The target was malate dehydrogenase from Mycenaceae.

Target sequence: MFVSKLVPVLALALSASSLPQAFRPGNSGRDVTTTGCDTSAILMDLPAGQTQLVQPSTAPKFVALGVGVQNYTCNAATSKFTSVGAVASIFDIACLASDASSFAGLQTTAFAAWEAAPAGLNPIDLSSLSGSFGSPEQIGSHYFIPAASGTGLSPKWDFTTTLGGDAFVVAAKAGNIPAPNTAEDVDWLALNGVSGTLATQVFRIDTVSGQPPTSCAAGDADISVKYTSKYFLY

Starting binder sequence: QRQRDRDREYAEYFLLYLRRLLALEELRARLRQQQQQRQRGQRGGQGGQQDFDDFDDDDFDQLERDIQRDFDEFRRDYQRQQ

Modelled complex:
Amino acid sequence: MFVSKLVPVLALALSASSLPQAFRPGNSGRDVTTTGCDTSAILMDLPAGQTQLVQPSTAPKFVALGVGVQNYTCNAATSKFTSVGAVASIFDIACLASDASSFAGLQTTAFAAWEAAPAGLNPIDLSSLSGSFGSPEQIGSHYFIPAASGTGLSPKWDFTTTLGGDAFVVAAKAGNIPAPNTAEDVDWLALNGVSGTLATQVFRIDTVSGQPPTSCAAGDADISVKYTSKYFLY
Amino acid sequence: QRQRDRDREYAEYFLLYLRRLLALEELRARLRQQQQQRQRGQRGGQGGQQDFDDFDDDDFDQLERDIQRDFDEFRRDYQRQQ
């Protein structure tokens, strides 16, 4: 460990002059690569003994953090909230994957900060609200669109603002498993791409929160429940 | 309009916090890779020009706590402005 001259200065290092440039207010972070890292060695940490989420034989194209809300309406006939989709900003986190401890906990750390956000803050494109401070590389958005069948909704991951062209994927659920904290955290999902060129498979794992209340009554308002998760796109 | 400004403020500081976390953890990962390469003897005389050569995991843990403290102070001030 070599910060011997800096230990008393680190007590004062809350001043901007002693912090690395990437962490100072107003710094763009251009000397530190936080996006576009190689994904060829990244694997999902999937539970053994289940067949719903199967590790693909190829490496992912993108490994991302989603920050957003799960939306629900009350189904009075069942007294339960019914999902009407998610809205989220999607951030590239592939650069963290080589450090297992930082990568494993990121969704939880991000959720603690996201949880206190104002209820009306629309998470579809958080970077569009960014001022002079800059932002992490938001690579896209996640939202739902009307299903091609004409009934229901299909999830979409949309990277077209960043990557152009038809860099999106609309997908259909192929499998799901309960999250480890099933009462609070939304299911982990496997989805197959049905249109767009962004990916052929999408996984939502490492979910934090997003579950609705266990019951509702007729006349209860629609709700948005904050969540974070990882998304692996193949 | 006032709520839109407060929403924007929260989003800006949340994004700054997230950027700092991602940058810190990337630098931590690079340092660990460089240390592994030095132990294998691959690092001859070519490495060691980064500002963080002398930082260890404790130094990065302190930076992470500082980043967290700055955001927590913002959040307290934000919530106080009702």
């Amino acid at each position: 460990m070599f910060v011997s001259k800096l230990v008393p200065v680190l007590a004062l290092a809350l001043s901007a002059s002693s912090l690395p440039q990437a962490f100072r207010p107003g710094n763009s972070g251009r000397d530190v690569t936080t996006t576009g890292c190689d994904t060829s060695a990244i694997l999902m940490d999937l539970p053994a003994g289940q067949t719903q989420l199967v590790q693909p034989s190829t490496a992912p194209k993108f490994v991302a953090l989603g920050v957003g809300v799960q939306n629900y309406t009350c189904n009075a006939a069942t007294s339960k909230f019914t999902s009407v989709g998610a809205v989220a900003s999607i951030f590239d986190i592939a650069c963290l994957a080589s450090d297992a401890s930082s990568f494993a906990g990121l969704q939880t750390t991000a959720f603690a900060a996201w949880e206190a956000a104002p209820a009306g803050l629309n998470p579809i494109d958080l970077s569009s609200l960014s001022g002079s401070f800059g932002s992490p590389e938001q690579i896209g958005s996640h939202y739902f669109i009307p299903a091609a069948s004409g009934t229901g909704l299909s999830p979409k991951w949309d990277f077209t603002t960043t990557l152009g062209g038809d860099a999106f994927v609309v997908a259909a659920k192929a499998g799901n498993i309960p999250a480890p904290n099933t009462a609070e955290d939304v299911d982990w999902l496997a989805l197959n791409g049905v249109s767009g060129t962004l990916a052929t498979q999408v996984f939502r794992i490492d979910t934090v929160s997003g579950q609705p209340p266990t019951s509702c009554a007729a006349g209860d308002a629609d709700i948005s429940v904050k969540y974070t998760s990882k998304y692996f796109l193949y | 309009q006032r709520q839109r400004d407060r929403d924007r403020e929260y989003a800006e500081y949340f994004l700054l916090y997230l950027r700092r976390l991602l940058a810190l953890e990337e630098l931590r990962a690079r340092l660990r890779q460089q240390q592994q390469q030095r132990q294998r003897g691959q690092r001859g005389g070519q490495g060691g020009q980064q500002d963080f050569d002398d930082f260890d995991d404790d130094d990065f843990d302190q930076l992470e706590r500082d980043i967290q403290r700055d955001f927590d102070e913002f959040r307290r001030d934000y919530q106080r402005q009702q």

All structures and binding effects described here were predicted by computation, and none was measured in an experiment.

The first candidate was Y10I+D54M. In the binder's first helix, Tyr10 hydrogen-bonded to the backbone of target Ala113 and lay against Ala116, Ala117 and Pro118, while binder loop residue Asp54 had no steady contact. The pair was predicted to impair binding severely, and no reliable pose emerged. Isoleucine has neither tyrosine's hydroxyl nor its flat ring, a plausible cause, although the loop mutation may have contributed.

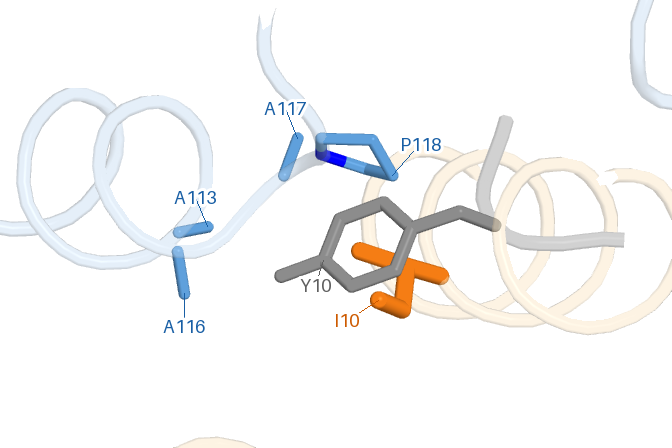
Y10I near target Ala113, Ala116, Ala117 and Pro118, with the old side chain gray, the new one orange and target residues blue. The close-ups each come from a single predicted structure, whose polar contacts are dashed; the description keeps to bonds found in a majority of the models.

Next came L22V+L27S+D54P+F71L. Binder Leu22 touched target Leu96 and Leu106, Leu27 touched Phe23 and Val32, and Asp54 was free of the target. Phe71, in the binder's second helix, rested on target Ala113. This candidate scored far below the starting design and could not be placed with confidence. Shrinking several hydrophobic side chains at once probably removed too much packing.

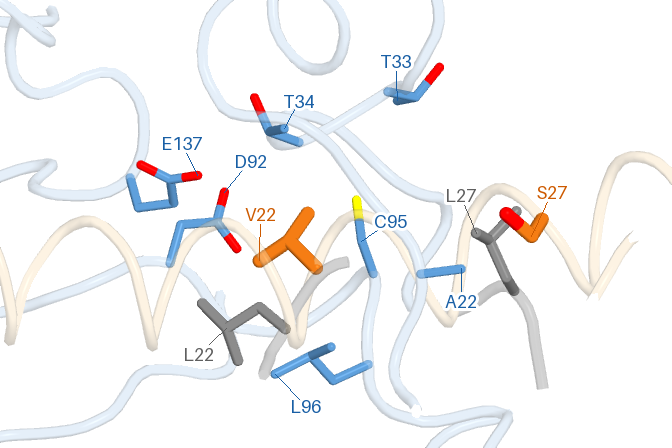
L22V and L27S, with target Ala22, Thr34, Leu96 and Glu137.

In E25I+F71A, the binder gave up Phe71 on target Ala113, along with Glu25, which packed against target Leu96 and Ser102 and hydrogen-bonded to that serine, close to the like charge of Asp99. A much weaker binder was expected. Ile25 kept the packing without the hydrogen bond, Ala71 had no steady partner, and the pose shifted. Either loss could have outweighed any relief from charge repulsion.

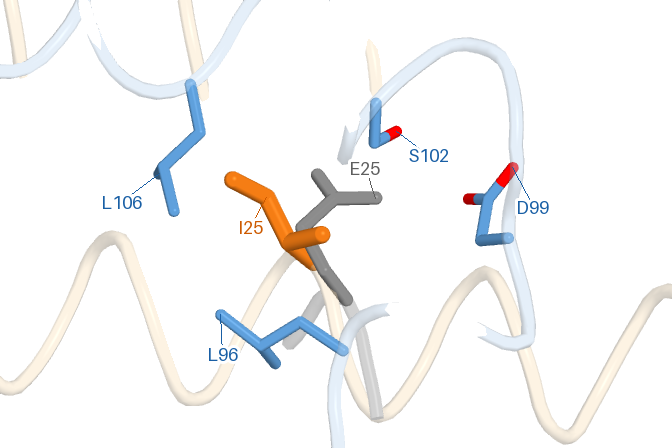
E25I beside target Leu96, Asp99, Ser102 and Leu106.

E26A+D59E altered binder Glu26, which leaned on target Val32, and Asp59, a second-helix residue with no steady contact. The combination was predicted to improve binding and became the parent sequence. Ala26 only grazed target Thr33, Thr34, Cys95 and Leu96, and Glu59 still had no regular partner. New contacts did not explain the gain, but alanine favors helices and may have spared a carboxylate an awkward, partly nonpolar setting.

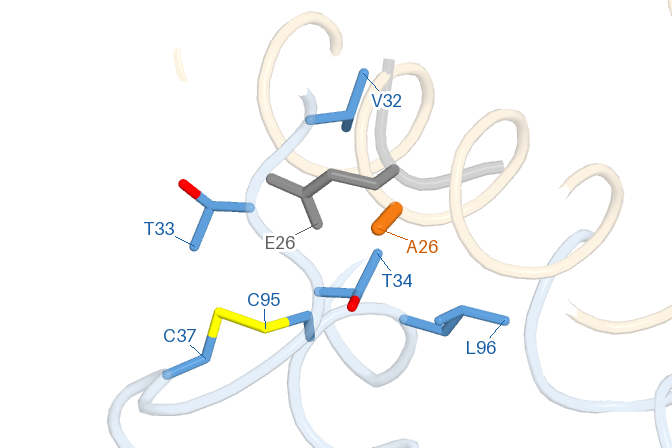
E26A among target Val32, Thr33, Thr34, Cys95 and Leu96.

R19L+R20I replaced neighboring arginines in the binder. Arg19 formed a salt bridge with target Glu137 and touched Ser28 and Pro136, while Arg20 hydrogen-bonded to the backbone of target Asn27. The swap was expected to hurt badly, and it left no trustworthy pose. Hydrocarbon side chains can make neither polar interaction, which likely mattered here.

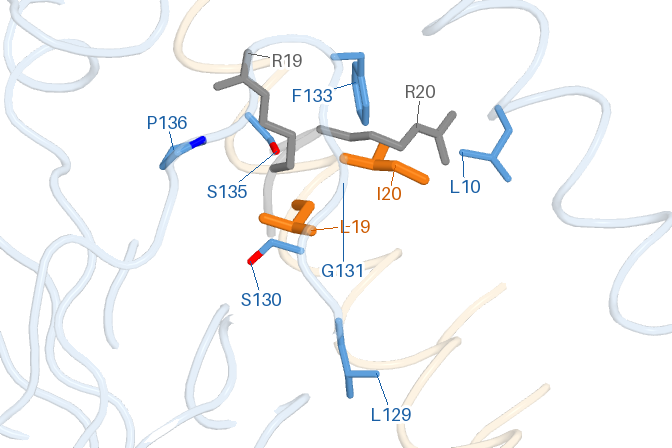
R19L and R20I, with target Phe133, Ser135 and Pro136.

L21M+R28N involved lighter contacts: binder Leu21 brushed target Leu106 and Thr109, and Arg28 brushed Asp99. The result scored far below the parent sequence. Met21 skimmed target Leu96 and Asn28 stayed near Asp99, but the binder moved, its Phe14 leaving target Trp114 and its Leu22 leaving Leu106. Losing a positive charge near an aspartate, or leucine's branched shape, may have unsettled the helix.

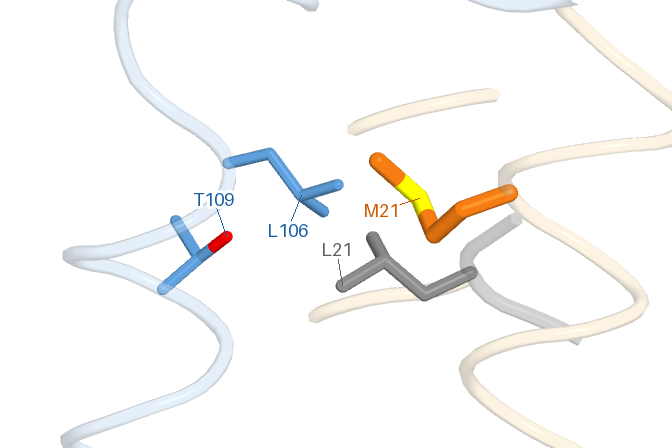
L21M next to target Leu106 and Thr109.

Y10R+L15I+A29E+F71D reached into both binder helices. Tyr10 and Phe71 met the target around Ala113, Leu15 sat on target Phe91 and Leu126, and Ala29 lay at the fringe of Leu96 and Asp99. Predicted binding was greatly impaired, with no dependable pose. Charges in place of aromatic rings probably suited the alanine-rich surface poorly, and Glu29 could have repelled target Asp99.

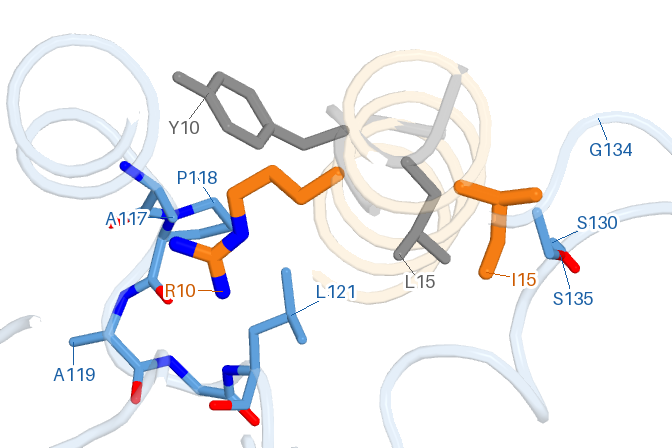
L15I and Y10R overlaid on the parent's pose, with target Pro118, Leu121, Ser130 and Ser135.

The mutations in L18R+L24Q fell on binder leucines that each met a target ring, Leu18 at Phe91 and Leu24 at Phe23. This candidate was expected to be a far weaker binder, and its position was unresolved. Burying arginine's charge in a greasy patch would be costly, and glutamine would offer Phe23 less nonpolar surface.

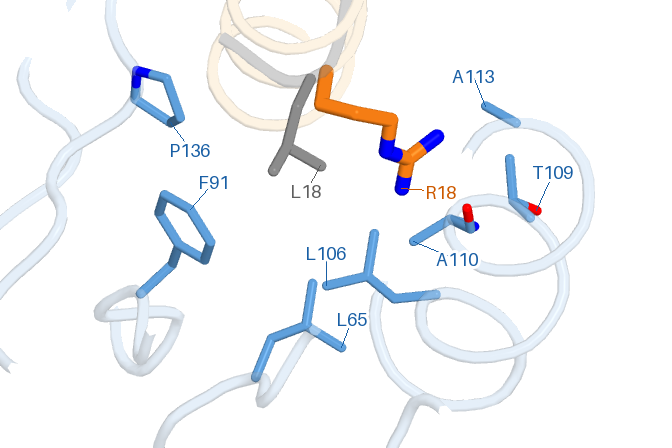
L18R overlaid on the parent's pose, with target Leu65, Phe91 and Leu106.

Q3E+R28M+R32A+R75D included binder Arg32, which formed a salt bridge with target Asp99. The others made glancing contacts: Gln3 with target Pro118, Arg28 with Asp99, and Arg75 with Ala112, Ala113 and Ala116. Together they were expected to hurt greatly, and no convincing complex formed in the model. Asp99 lost its nearby arginines and the binder became much more negative, either of which could have been responsible.

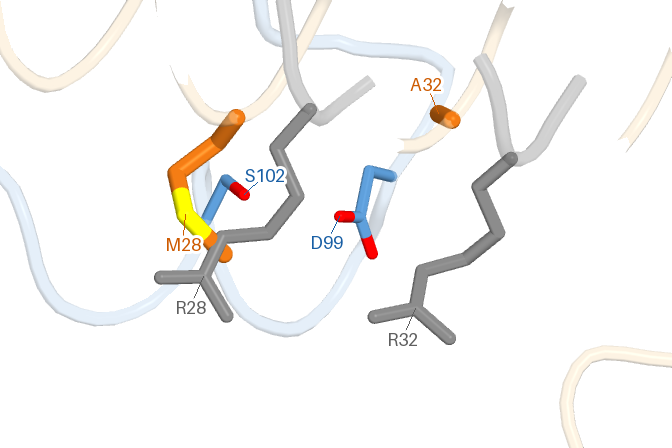
R28M and R32A overlaid on the parent's pose, near target Asp99 and Ser102.

With R8I+R28N, the binder exchanged arginines that only just reached the target, Arg8 at Leu129 and Arg28 at Asp99. It scored far below the parent sequence. Ile8 still grazed Leu129, Asn28 had no steady contact, and a shift in pose took binder Ala23 off target Phe23. Such faint contacts explained little, though the recurrence of R28N suggested that charge near Asp99 might matter.

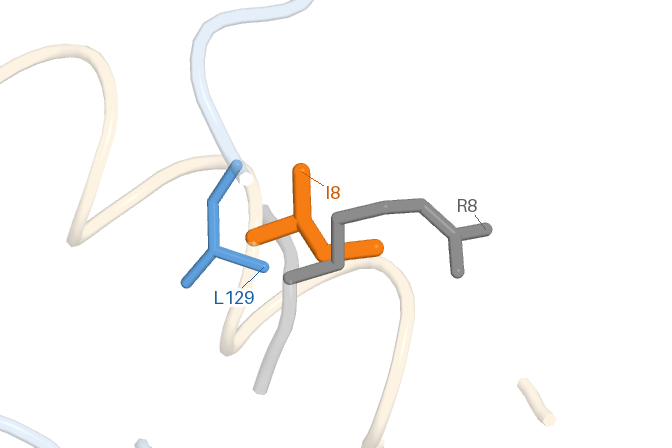
R8I beside target Leu129.

E12R+L63T+I67L+D70E lay mostly in the binder's second helix. Glu12 packed against target Ser130 and Ile67 against Phe23, while Leu63 lightly touched target Pro20 and Phe23, and Asp70 skimmed Pro25. The set was expected to make a stronger binder and became the new parent sequence. Thr63 settled on target Leu19 and Pro20, Arg12 and Glu70 made only marginal contacts, and Leu67 had no steady one. The pose also moved, bringing binder Arg8 and Ala11 onto target Ser130 and Leu15 onto Ser127. That reseating may have been the benefit, but no single mutation could be credited.

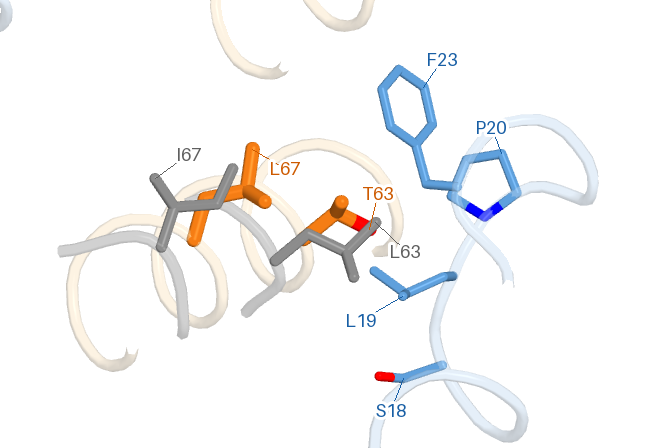
L63T and I67L near target Ser18, Leu19, Pro20 and Phe23.

Q62A+T63L restored leucine where binder Thr63 touched target Leu19 and Pro20, and trimmed Gln62, which had no steady contact. It scored about level with the parent sequence, which was kept. Leu63 packed against target Leu14 and Leu19, and Ala62 stayed clear. The site apparently accepted either side chain, so threonine alone was unlikely to explain the preceding gain.

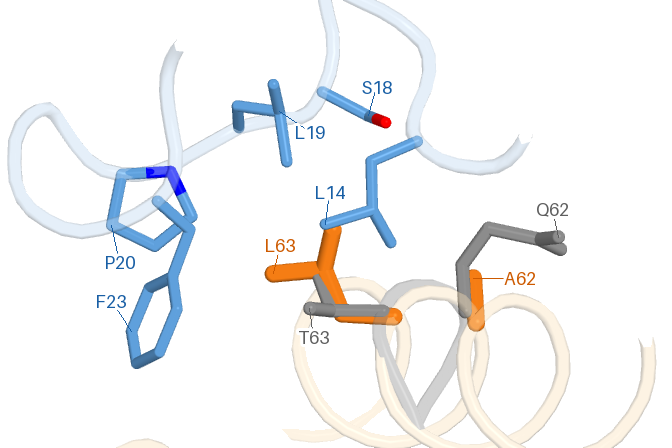
T63L and Q62A, with target Leu14, Leu19 and Pro20.

In F14V+L18A+A29V+E59D, binder Phe14 had been nestled among target Val67, Ala113, Trp114 and Leu126. Leu18 touched target Phe91, Ala29 touched Leu96, and Glu59 now lay against Ser18 and Pro20. The mutations were predicted to impair binding drastically, and no credible pose remained. Valine and alanine would leave much of that hydrophobic pocket empty, the likeliest explanation among the changes.

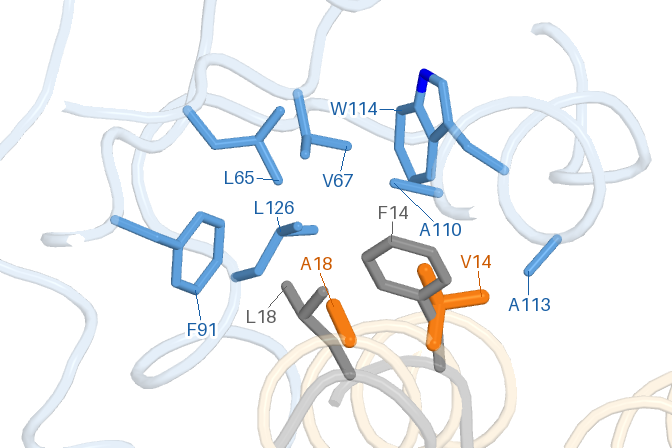
F14V and L18A overlaid on the parent's pose, with target Val67, Phe91, Trp114 and Leu126.

E25Y+R32K revisited binder Glu25, packed on target Leu96 and hydrogen-bonded to Ser102, and Arg32, paired with target Asp99. Predicted binding was essentially unchanged, so the parent sequence stayed. Tyr25 lost the hydrogen bond but extended its packing to target Leu106, which binder Leu21 no longer touched, and Lys32 preserved the salt bridge. The bond to Ser102 therefore seemed dispensable, at least when a ring supplied extra packing.

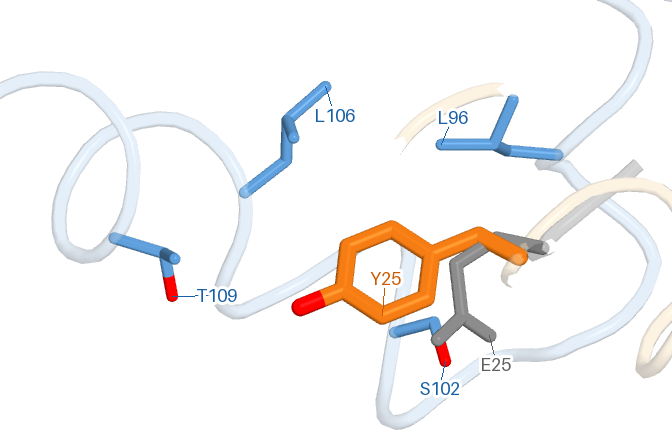
E25Y against target Leu96, Ser102 and Leu106.

T63L+F71Y changed binder Thr63, on target Leu19 and Pro20, and added a hydroxyl to Phe71, on target Ala113. This pairing was expected to hurt. Leu63 touched Pro20, and Tyr71 hydrogen-bonded to the Ala113 backbone, but the pose shifted and binder Tyr10 lost its own bond there. Since Leu63 had been tolerated earlier, competition between the tyrosines was a reasonable suspect.

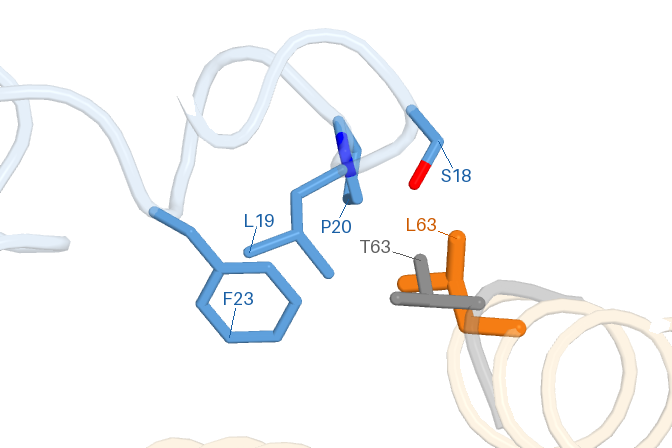
T63L near target Ser18, Leu19, Pro20 and Phe23.

L22V+L27Q+A29V+F60Y included binder Leu22, by now surrounded by target Ile93, Leu96, Leu106 and Glu137. Leu27 touched target Val32, Ala29 touched Leu96, and Phe60 touched Pro20. The candidate scored far below the parent sequence. Gln27 and Tyr60 kept their partners, but Val22 traded its surroundings for target Thr34, and Val29 made only fleeting contacts. Valine was probably too short at position 22, and it also suits helices less well than leucine or alanine.

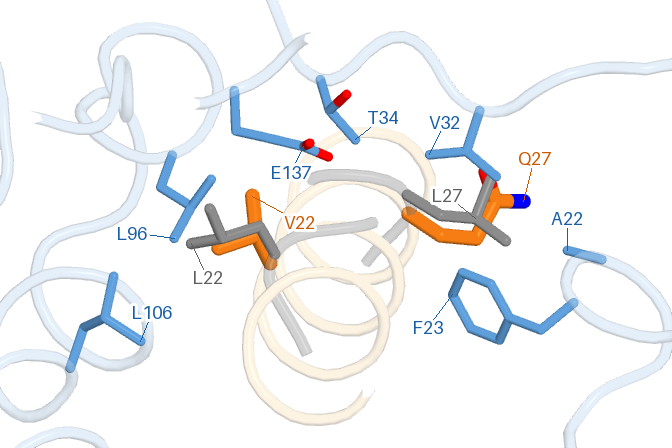
L22V and L27Q, with target Val32, Thr34, Leu96 and Leu106.

D58A+T63L paired a mutation at binder Asp58, which had no steady contact, with another at Thr63, on target Leu19 and Pro20. It was expected neither to help nor to hurt, and was not carried forward. Ala58 stayed off the target and Leu63 packed on Pro20, again suggesting a permissive site.

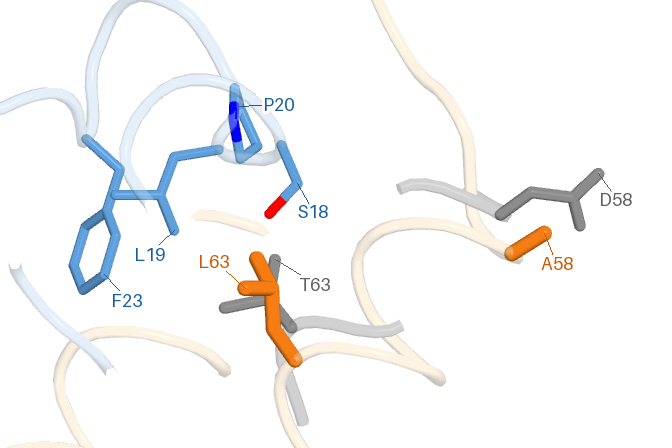
T63L and D58A, with target Ser18, Leu19, Pro20 and Phe23.

The best design overall combined E26A+D59E with E12R+L63T+I67L+D70E. It scored above the starting design, and its interface was predicted with confidence.

Final binder sequence: QRQRDRDREYARYFLLYLRRLLALEALRARLRQQQQQRQRGQRGGQGGQQDFDDFDDDEFDQTERDLQREFDEFRRDYQRQQ

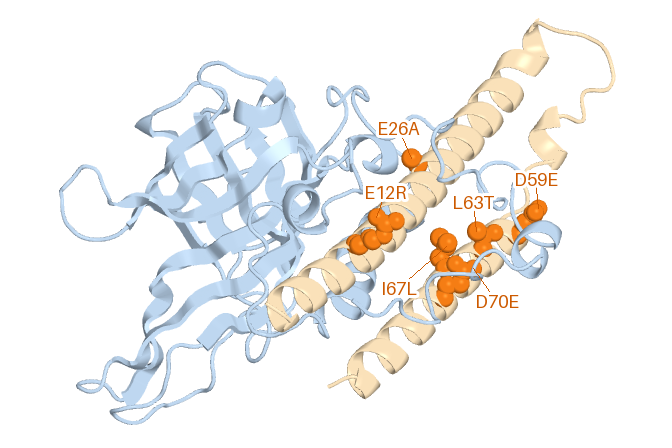
The final complex, with the target pale blue, the binder pale orange and side chains that differ from the start as orange spheres.

For this target, the predictions favored a binder helix with a substantial hydrophobic face: Phe14 beside target Trp114 and Leu126, Leu15 and Leu18 on Phe91, Leu22 between Leu96 and Leu106, and Leu24 and Leu27 near Phe23 and Val32. Around target Ala113, they favored binder Tyr10 for the backbone hydrogen bond and a plain phenylalanine at 71. They also favored keeping binder Arg19 near target Glu137, Arg28 near Asp99, and arginine or lysine at 32 for the salt bridge, with small alanines at 26 and 29.

Binder position 25 accepted glutamate or tyrosine, and 63 accepted threonine or leucine. Because mutations always came in groups, these individual preferences remained inferences. The changes to avoid, by these predictions, were shrinking or charging the hydrophobic face, stripping the flanking positive charges, and adding a rival to Tyr10's hydrogen bond.